The target was a DUF4783 domain-containing protein. Its site lay mostly on β-strands, with a small contribution from a loop, and presented aromatic and aliphatic side chains alongside acidic and basic ones.

Target sequence: MVRSLFLLIISLSSLYSPNAYQADIIDDLSSYFRSGNAKEVAKNFASTIELIIVDEEDVYSKAQGEQILKDFFTKHPPVKASIFHKINTNPNYRFGVISLTTSKENFRVSVTMKKFNNNFQITELRIEAAKD

Starting nanobody (VHH) sequence: QVQLQESGGGLVQPGGSLRLSCAASGFTFRRYIMSWVRQAPGEGREWVSSIFRNPDAKYYADSVKGRFTIARDNVKNTLYLLMDSLKSDDTAVYYCARNGWYPQEFDSWGQGTQVTVSS

Folding the sequences together gives this model.
């Protein structure tokens, strides 16, 4: 009786997983975009990163990419960010699309990540104005 | 003007192989996610596979995983689908599609190529 009840309590705890939302890198990045935290986003950059910001595309160092993103947030202070789409089924890649609302206009942000030494790093970040 | 033209379809026996090609023009091919989508008779369109700008980032529907291989040649602006171990359930029109922002968002389509797997 007691062992069966203990197993039922464990099964119920598993059924009602209190942390069904596990920390996921795309969810973390969405939060950093919401707060305009270029430093936290850039911690996840690979040593070189392709940035596509409002149709301007180039390859940058991690430090250059942080500054460009910081300037973007200065020009476009975030109000809201939410995940529009996310893919995590490939063990070596992560991909997410974040809807970013700012005070003046809305953006779509796509984040492409590759796994390096058991850590996902951003290799490509694209920010484009969203059409209403 | 975006143009996508599929080729390489045909009639094949079960267990056989085919290679589909999609010639792309009118846009900067290397900058887009590309997909294959199929439509069996009397069915809706079914996503088959997508390949990202980084050609090593590939994704497959469970129904084709391990049998189909997507590839791209960014020099020739060509998308490929290598189909092995074909089954009768693979019979469909196969479409090349250009994605917008993610693999299930399609903004341009080819006209399709017929694949028929019959015993």

All structures were computed, and every verdict on binding was a prediction drawn from a modelled interface, not a measurement. Residues were numbered sequentially along each chain, without an antibody scheme. Each design was made from, and compared with, the best so far, termed the incumbent. All changes were in the binder.

The first design combined D56E in CDR2 with Q104R in CDR3. D56 had rested against target Y93, and Q104 had hydrogen-bonded to target H85. The pair was predicted to be deleterious. The binder could not be placed reliably, so no new contacts were available to explain the result or separate the changes.

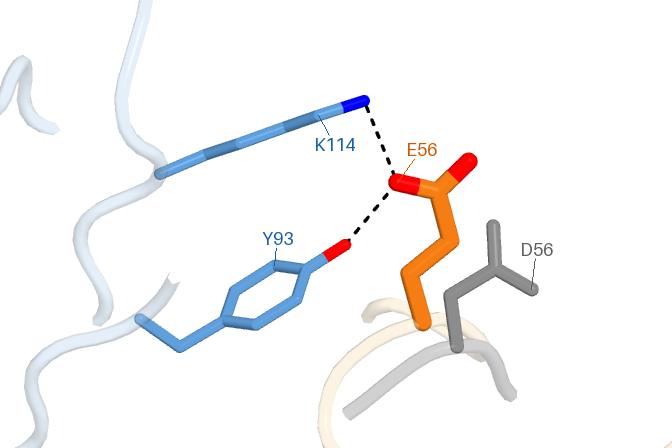
D56E beside target Y93 and K114, with the old side chain in gray, the new one in orange and target residues in blue. Here and below, any dashes link polar atoms that lie close in one sampled model; some don't hold up in repeat predictions, and the text doesn't count them.

E105K reversed the charge of a CDR3 residue that had formed a salt bridge with target R108. The modelled interaction got weaker. No dependable pose emerged, but a lysine facing arginine would probably replace attraction with repulsion.

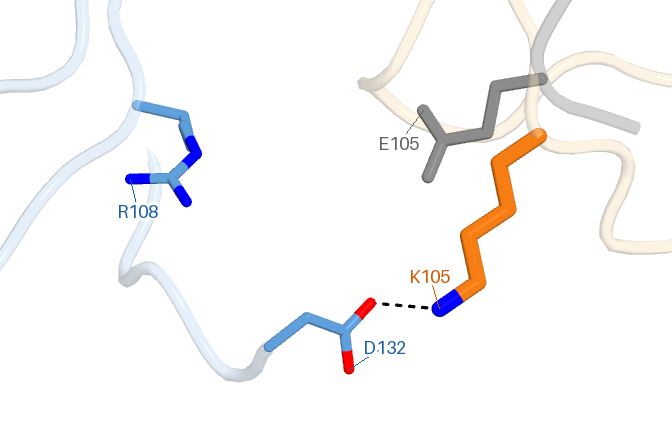
E105K with target R108 and D132.

P103V and E105Q replaced a proline lying against target I87 and the glutamate paired with target R108. The modelled interface deteriorated, and its geometry was uncertain. Loss of the salt bridge may again have mattered, although removing proline could also have loosened CDR3.

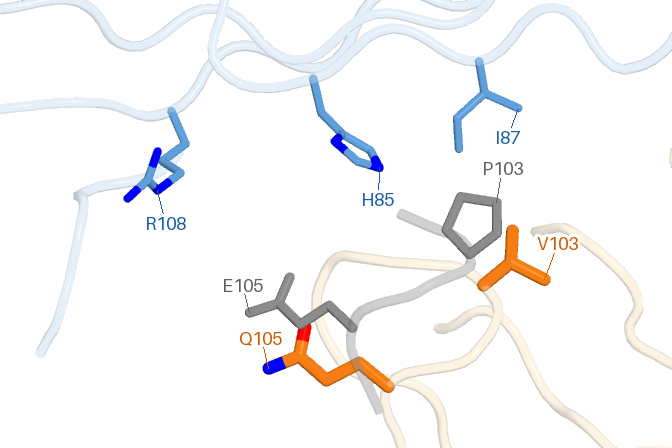
P103V and E105Q near target H85, I87 and R108.

W101F altered the CDR3 tryptophan that had spanned target R108, V109, S110, R126 and E128. This single change was predicted to be deleterious. Although the new contacts were unresolved, phenylalanine probably could not cover as much of the strand surface as the larger indole ring.

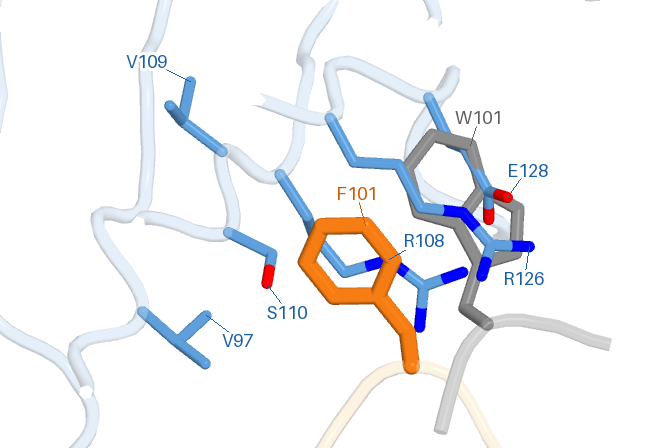
W101F among target V97, R108, V109, S110, R126 and E128.

R30G, F52L and Y102D affected all three CDRs. R30 had formed a salt bridge with target E57, F52 had met target F95, and Y102 had contacted target F84, H85 and F95. The modelled interaction weakened, leaving no credible pose. Lost charge pairing, lost aromatic packing or a carboxylate beside nonpolar rings could each have contributed.

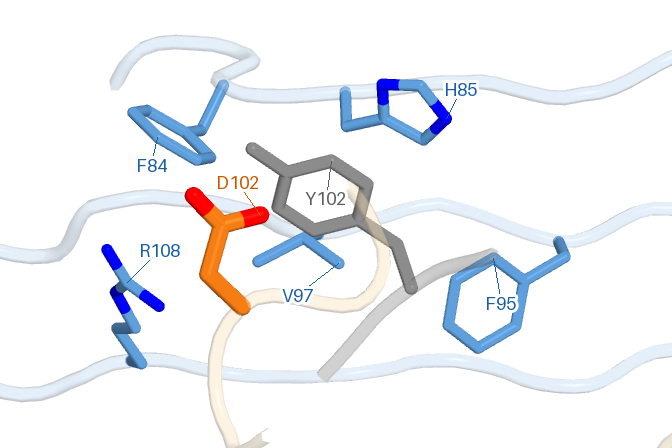
Y102D, overlaid on the earlier pose, with target F84, H85, F95 and V97.

The next design carried R30Q, R53W and G100E. R30 had paired with target E57, R53 in CDR2 had bridged target E50, E57 and E124, and G100 had grazed target R126. The combination was predicted to be deleterious. Its placement was unreliable, but removing arginines from an acidic patch offered a plausible explanation.

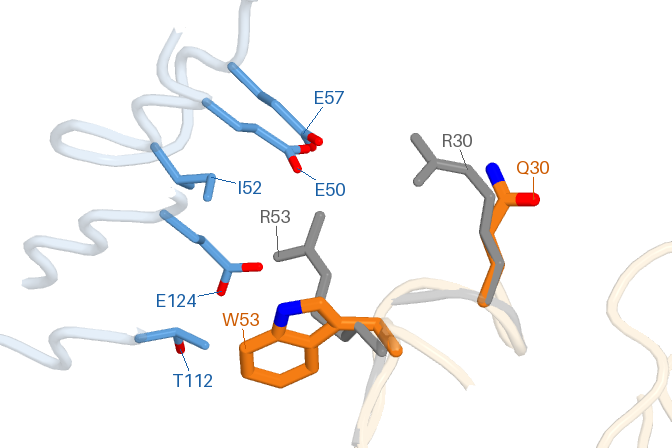
R53W and R30Q, superimposed on the earlier pose, near target E50, I52, E57 and E124.

Y59L and W101E replaced a CDR2 tyrosine touching target I87 and N90 and the tryptophan covering the strands around target R108 and R126. The modelled interface deteriorated, and the starting design remained the incumbent. No pose could be trusted, though the loss of broad aromatic surfaces was a likely cause.

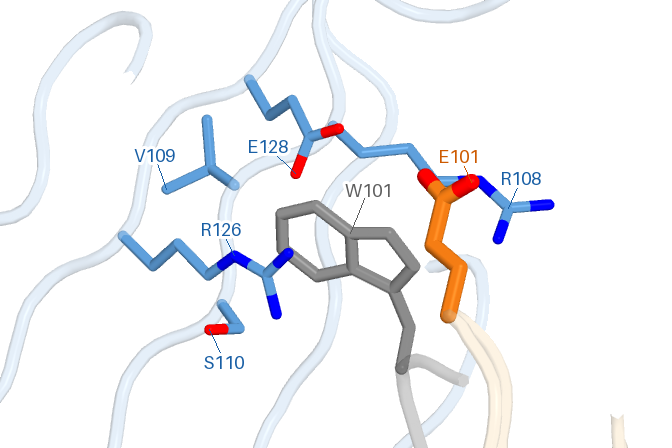
W101E, placed on the earlier pose, with target R108, S110, R126 and E128.

A57I enlarged a CDR2 alanine that had sat against target Y93. The modelled interface improved greatly, and this design became the incumbent. I57 kept the contact with target Y93, while neighbouring binder D56 ceased to pack there. The branched hydrocarbon probably filled the space beside the ring better than a methyl group had.

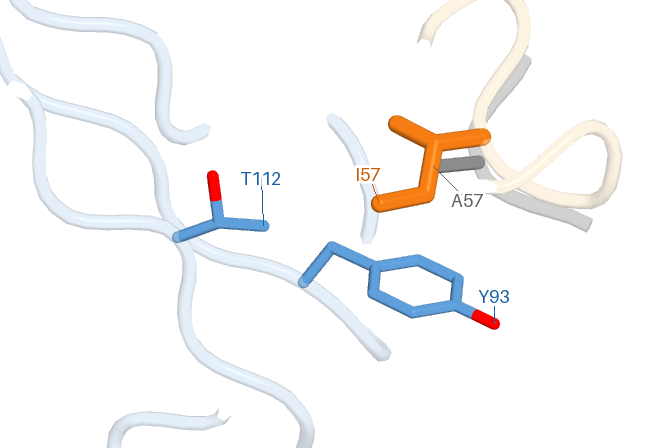
A57I beside target Y93 and T112.

With I57 carried forward, R53S, G100A and Y102H were introduced. R53 had engaged the target's acidic patch, G100 had made a backbone hydrogen bond with target R126, and Y102 had touched target F84, H85, F95 and V97. The modelled interaction got much weaker, with no well-defined pose. Lost salt bridges were one possible cause, alongside a less flexible backbone and a smaller ring.

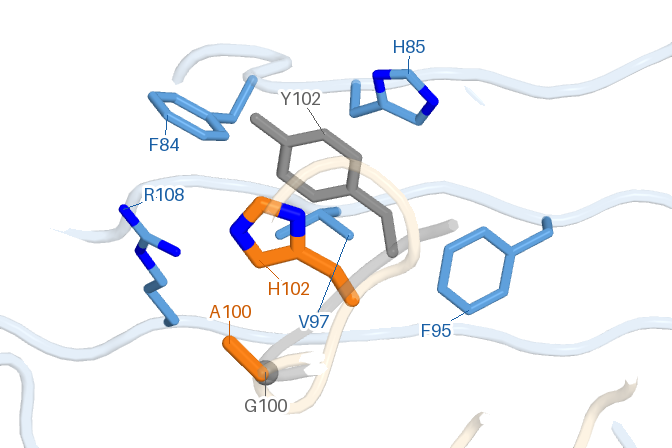
Y102H and G100A, overlaid on the earlier pose, with target F84, H85, F95, V97 and R108.

R31S, I57F and Q104D came together. R31 in CDR1 had formed a salt bridge with target E57, I57 had leaned on target Y93, and Q104 had only brushed target H85. The set was predicted to be strongly deleterious. Without a reliable structure, the missing charge pair could not be distinguished from possible crowding by phenylalanine or an effect of the new aspartate.

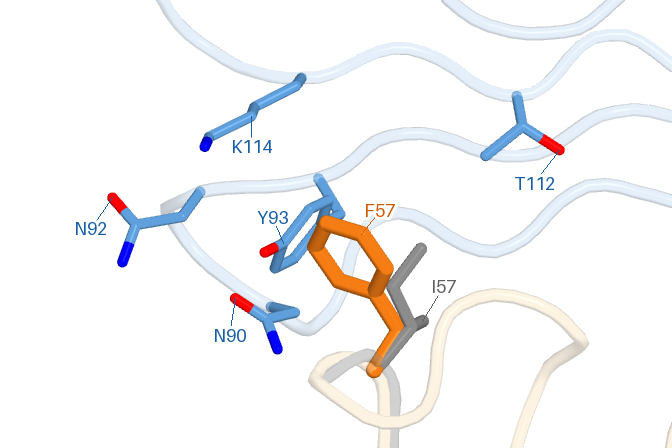
I57F, superimposed on the earlier pose, near target N90, Y93, T112 and K114.

R53V alone replaced the arginine that had formed salt bridges with target E50, E57 and E124. The modelled interface deteriorated sharply, and the binder's position became uncertain. A short, neutral valine could neither reach nor balance these carboxylates, suggesting a need for a long, positive side chain. The designs containing R53W and R53S were consistent with that reading.

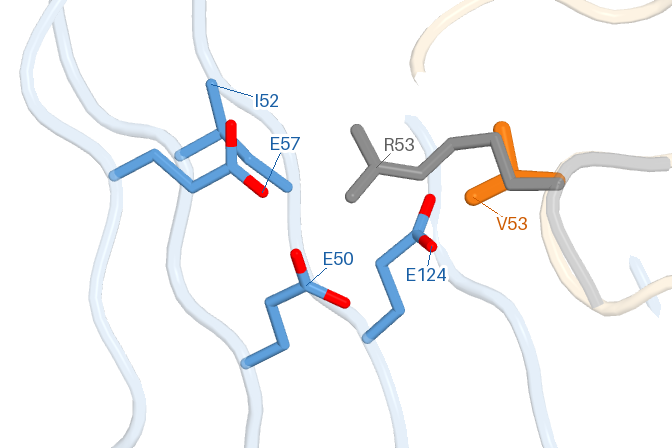
R53V, placed on the earlier pose, with target E50, I52, E57 and E124.

N54D and D56E altered CDR2 residues that had made only marginal contact with target Y93 in the incumbent. The pair was predicted to be beneficial and was carried forward. Both D54 and E56 formed salt bridges with target K114, and E56 added a backbone hydrogen bond with target Y93. Charge pairing with the lysine probably explained the gain. D56E had also appeared in the first design, with a different partner and without I57, so its individual effect remained unknown.

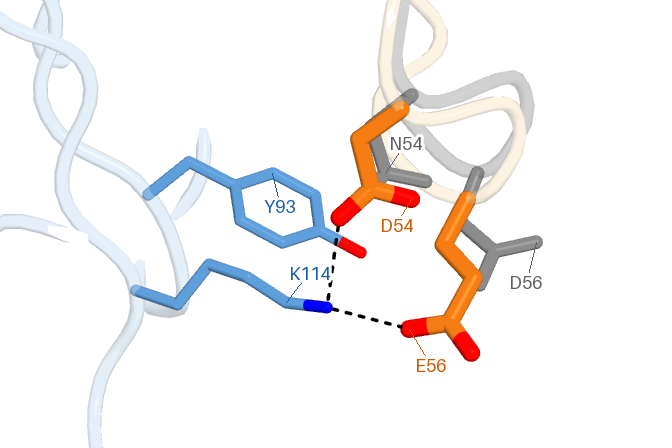
D56E and N54D beside target Y93 and K114.

F52V, I57V and Y102R were then applied. F52 had touched target F95, I57 had lain against target Y93 and K114, and Y102 had occupied the patch around target F84. The modelled interaction became far weaker, and no convincing pose was found. The smaller valines may have left gaps, while arginine may have suited the largely nonpolar patch poorly.

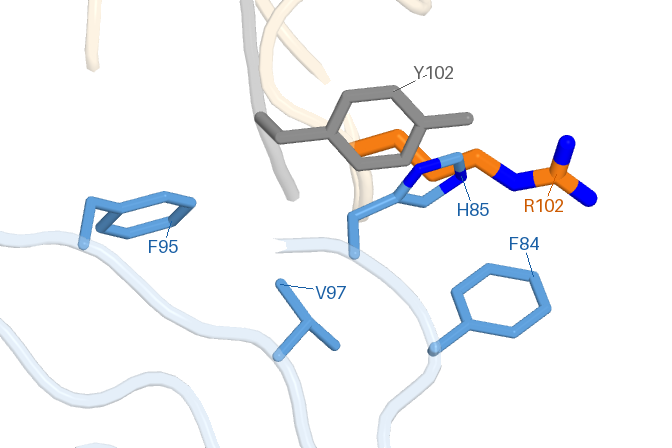
Y102R with target F84, H85, F95 and V97.

Y59V, W101S and Y102I replaced rings that had contacted the target around I87, R108 and F84, respectively. The modelled interface deteriorated markedly, and the binder shifted. V59 made no persistent contact, S101 hydrogen-bonded to target E128, and I102 met target F84, H85 and V97. Binder G100 lost its hydrogen bond with target R126, while binder R53 came close to that like-charged arginine. Reduced packing and new repulsion probably outweighed the added hydrogen bond.

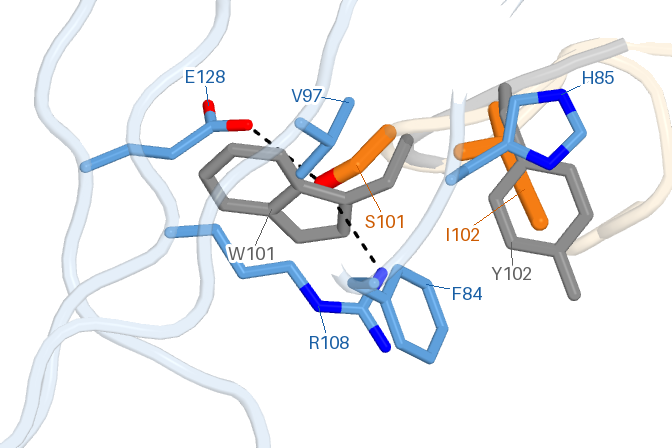
W101S and Y102I, with the old binder overlaid on the new pose, near target F84, H85, V97, R108 and E128.

E56W and W101Y exchanged the glutamate linked to target Y93 and K114 and the tryptophan lying across target R108 and its neighbours. A strongly deleterious effect was predicted. The new contacts could not be established, but W56 could not preserve the salt bridge, and tyrosine, like phenylalanine, may have been an inadequate substitute for the indole.

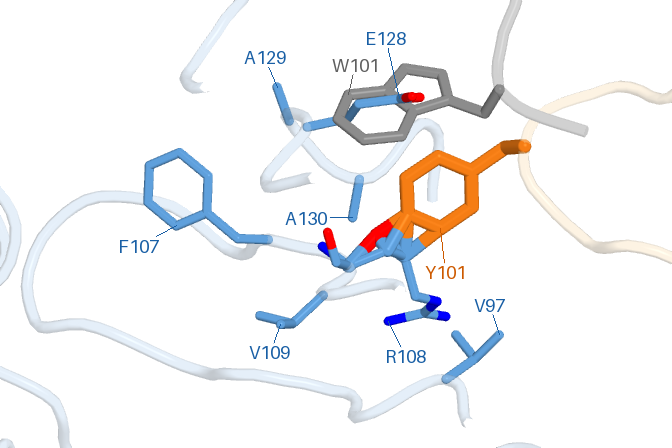
W101Y among target V97, R108, V109 and E128.

F52M was combined with F106Y and D107L in CDR3. F52 had rested on target F95, whereas F106 and D107 had made no lasting target contact. The modelled interaction got stronger, giving a new incumbent. M52 still met target F95, and Y106 and L107 remained without stable contacts. Binder G100 lost its hydrogen bond with target R126, and binder Y102 lost contact with target F95. The contacts therefore did not explain the gain, and no single change could be credited.

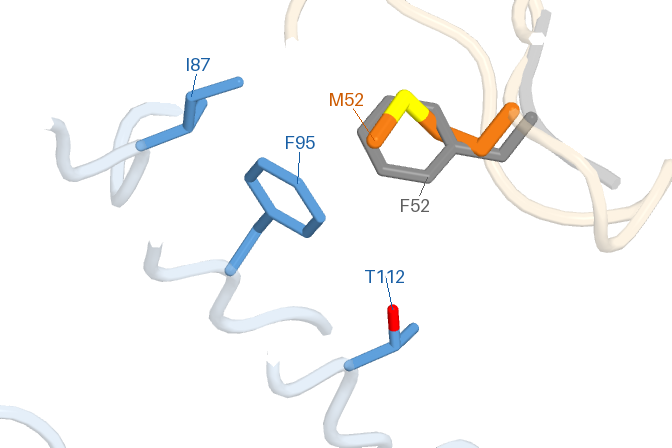
F52M beside target I87, F95 and T112.

M52V and Y102H replaced the methionine touching target F95 and the tyrosine against target F84 and H85. The pair was predicted to be highly deleterious, and the incumbent was retained. H102 kept the tyrosine's partners, but V52 no longer engaged the target consistently, and binder W101 lost contact with target V109. Valine was probably too short to reach target F95, although a cost from histidine could not be excluded.

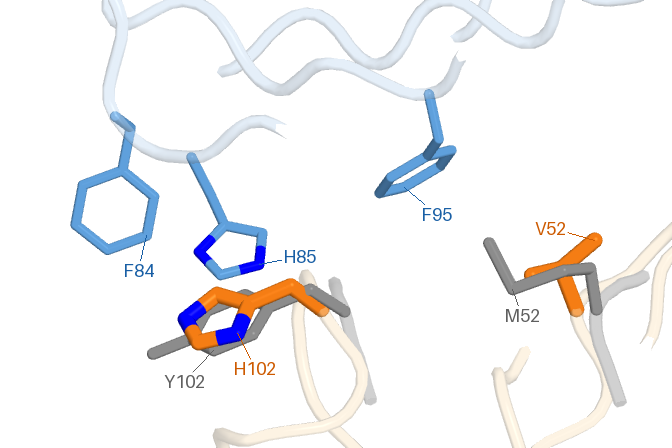
Y102H and M52V with target F84, H85 and F95.

The best design overall carried F52M, N54D, D56E, A57I, F106Y and D107L. Its interface was modelled with confidence and was predicted to be far better than that of the starting nanobody.

Final sequence: QVQLQESGGGLVQPGGSLRLSCAASGFTFRRYIMSWVRQAPGEGREWVSSIMRDPEIKYYADSVKGRFTIARDNVKNTLYLLMDSLKSDDTAVYYCARNGWYPQEYLSWGQGTQVTVSS

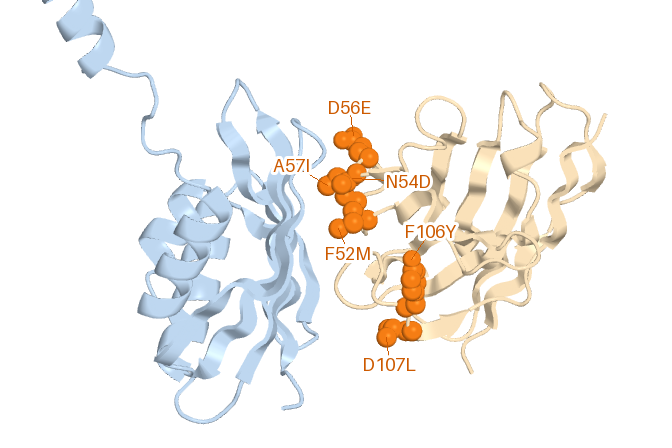
The final complex, with the target in pale blue, the binder in pale orange and side chains differing from the start as orange spheres.

Taken together, the predictions favored a binder that combined broad packing with locally matched charges. Packing came from W101 across the target strands bearing R108 and R126, Y102 against target F84 and H85, Y59 and P103 against target I87, and isoleucine at binder position 57 beside target Y93. Binder position 52 appeared to need a hydrophobic side chain able to reach target F95, such as methionine or phenylalanine. The favored charges were R53 at target E50, E57 and E124, R30 and R31 at target E57, D54 and E56 at target K114, and E105 at target R108.

Support was most direct for binder R53, I57, W101 and E105, whose positions were tested by single changes; the other preferences rested on combinations. The predictions argued against removing the positive charge at binder position 53, reversing the charge at 105 or shrinking the tryptophan at 101 and, less certainly, against valine at 52 or replacing the tyrosines at 59 and 102.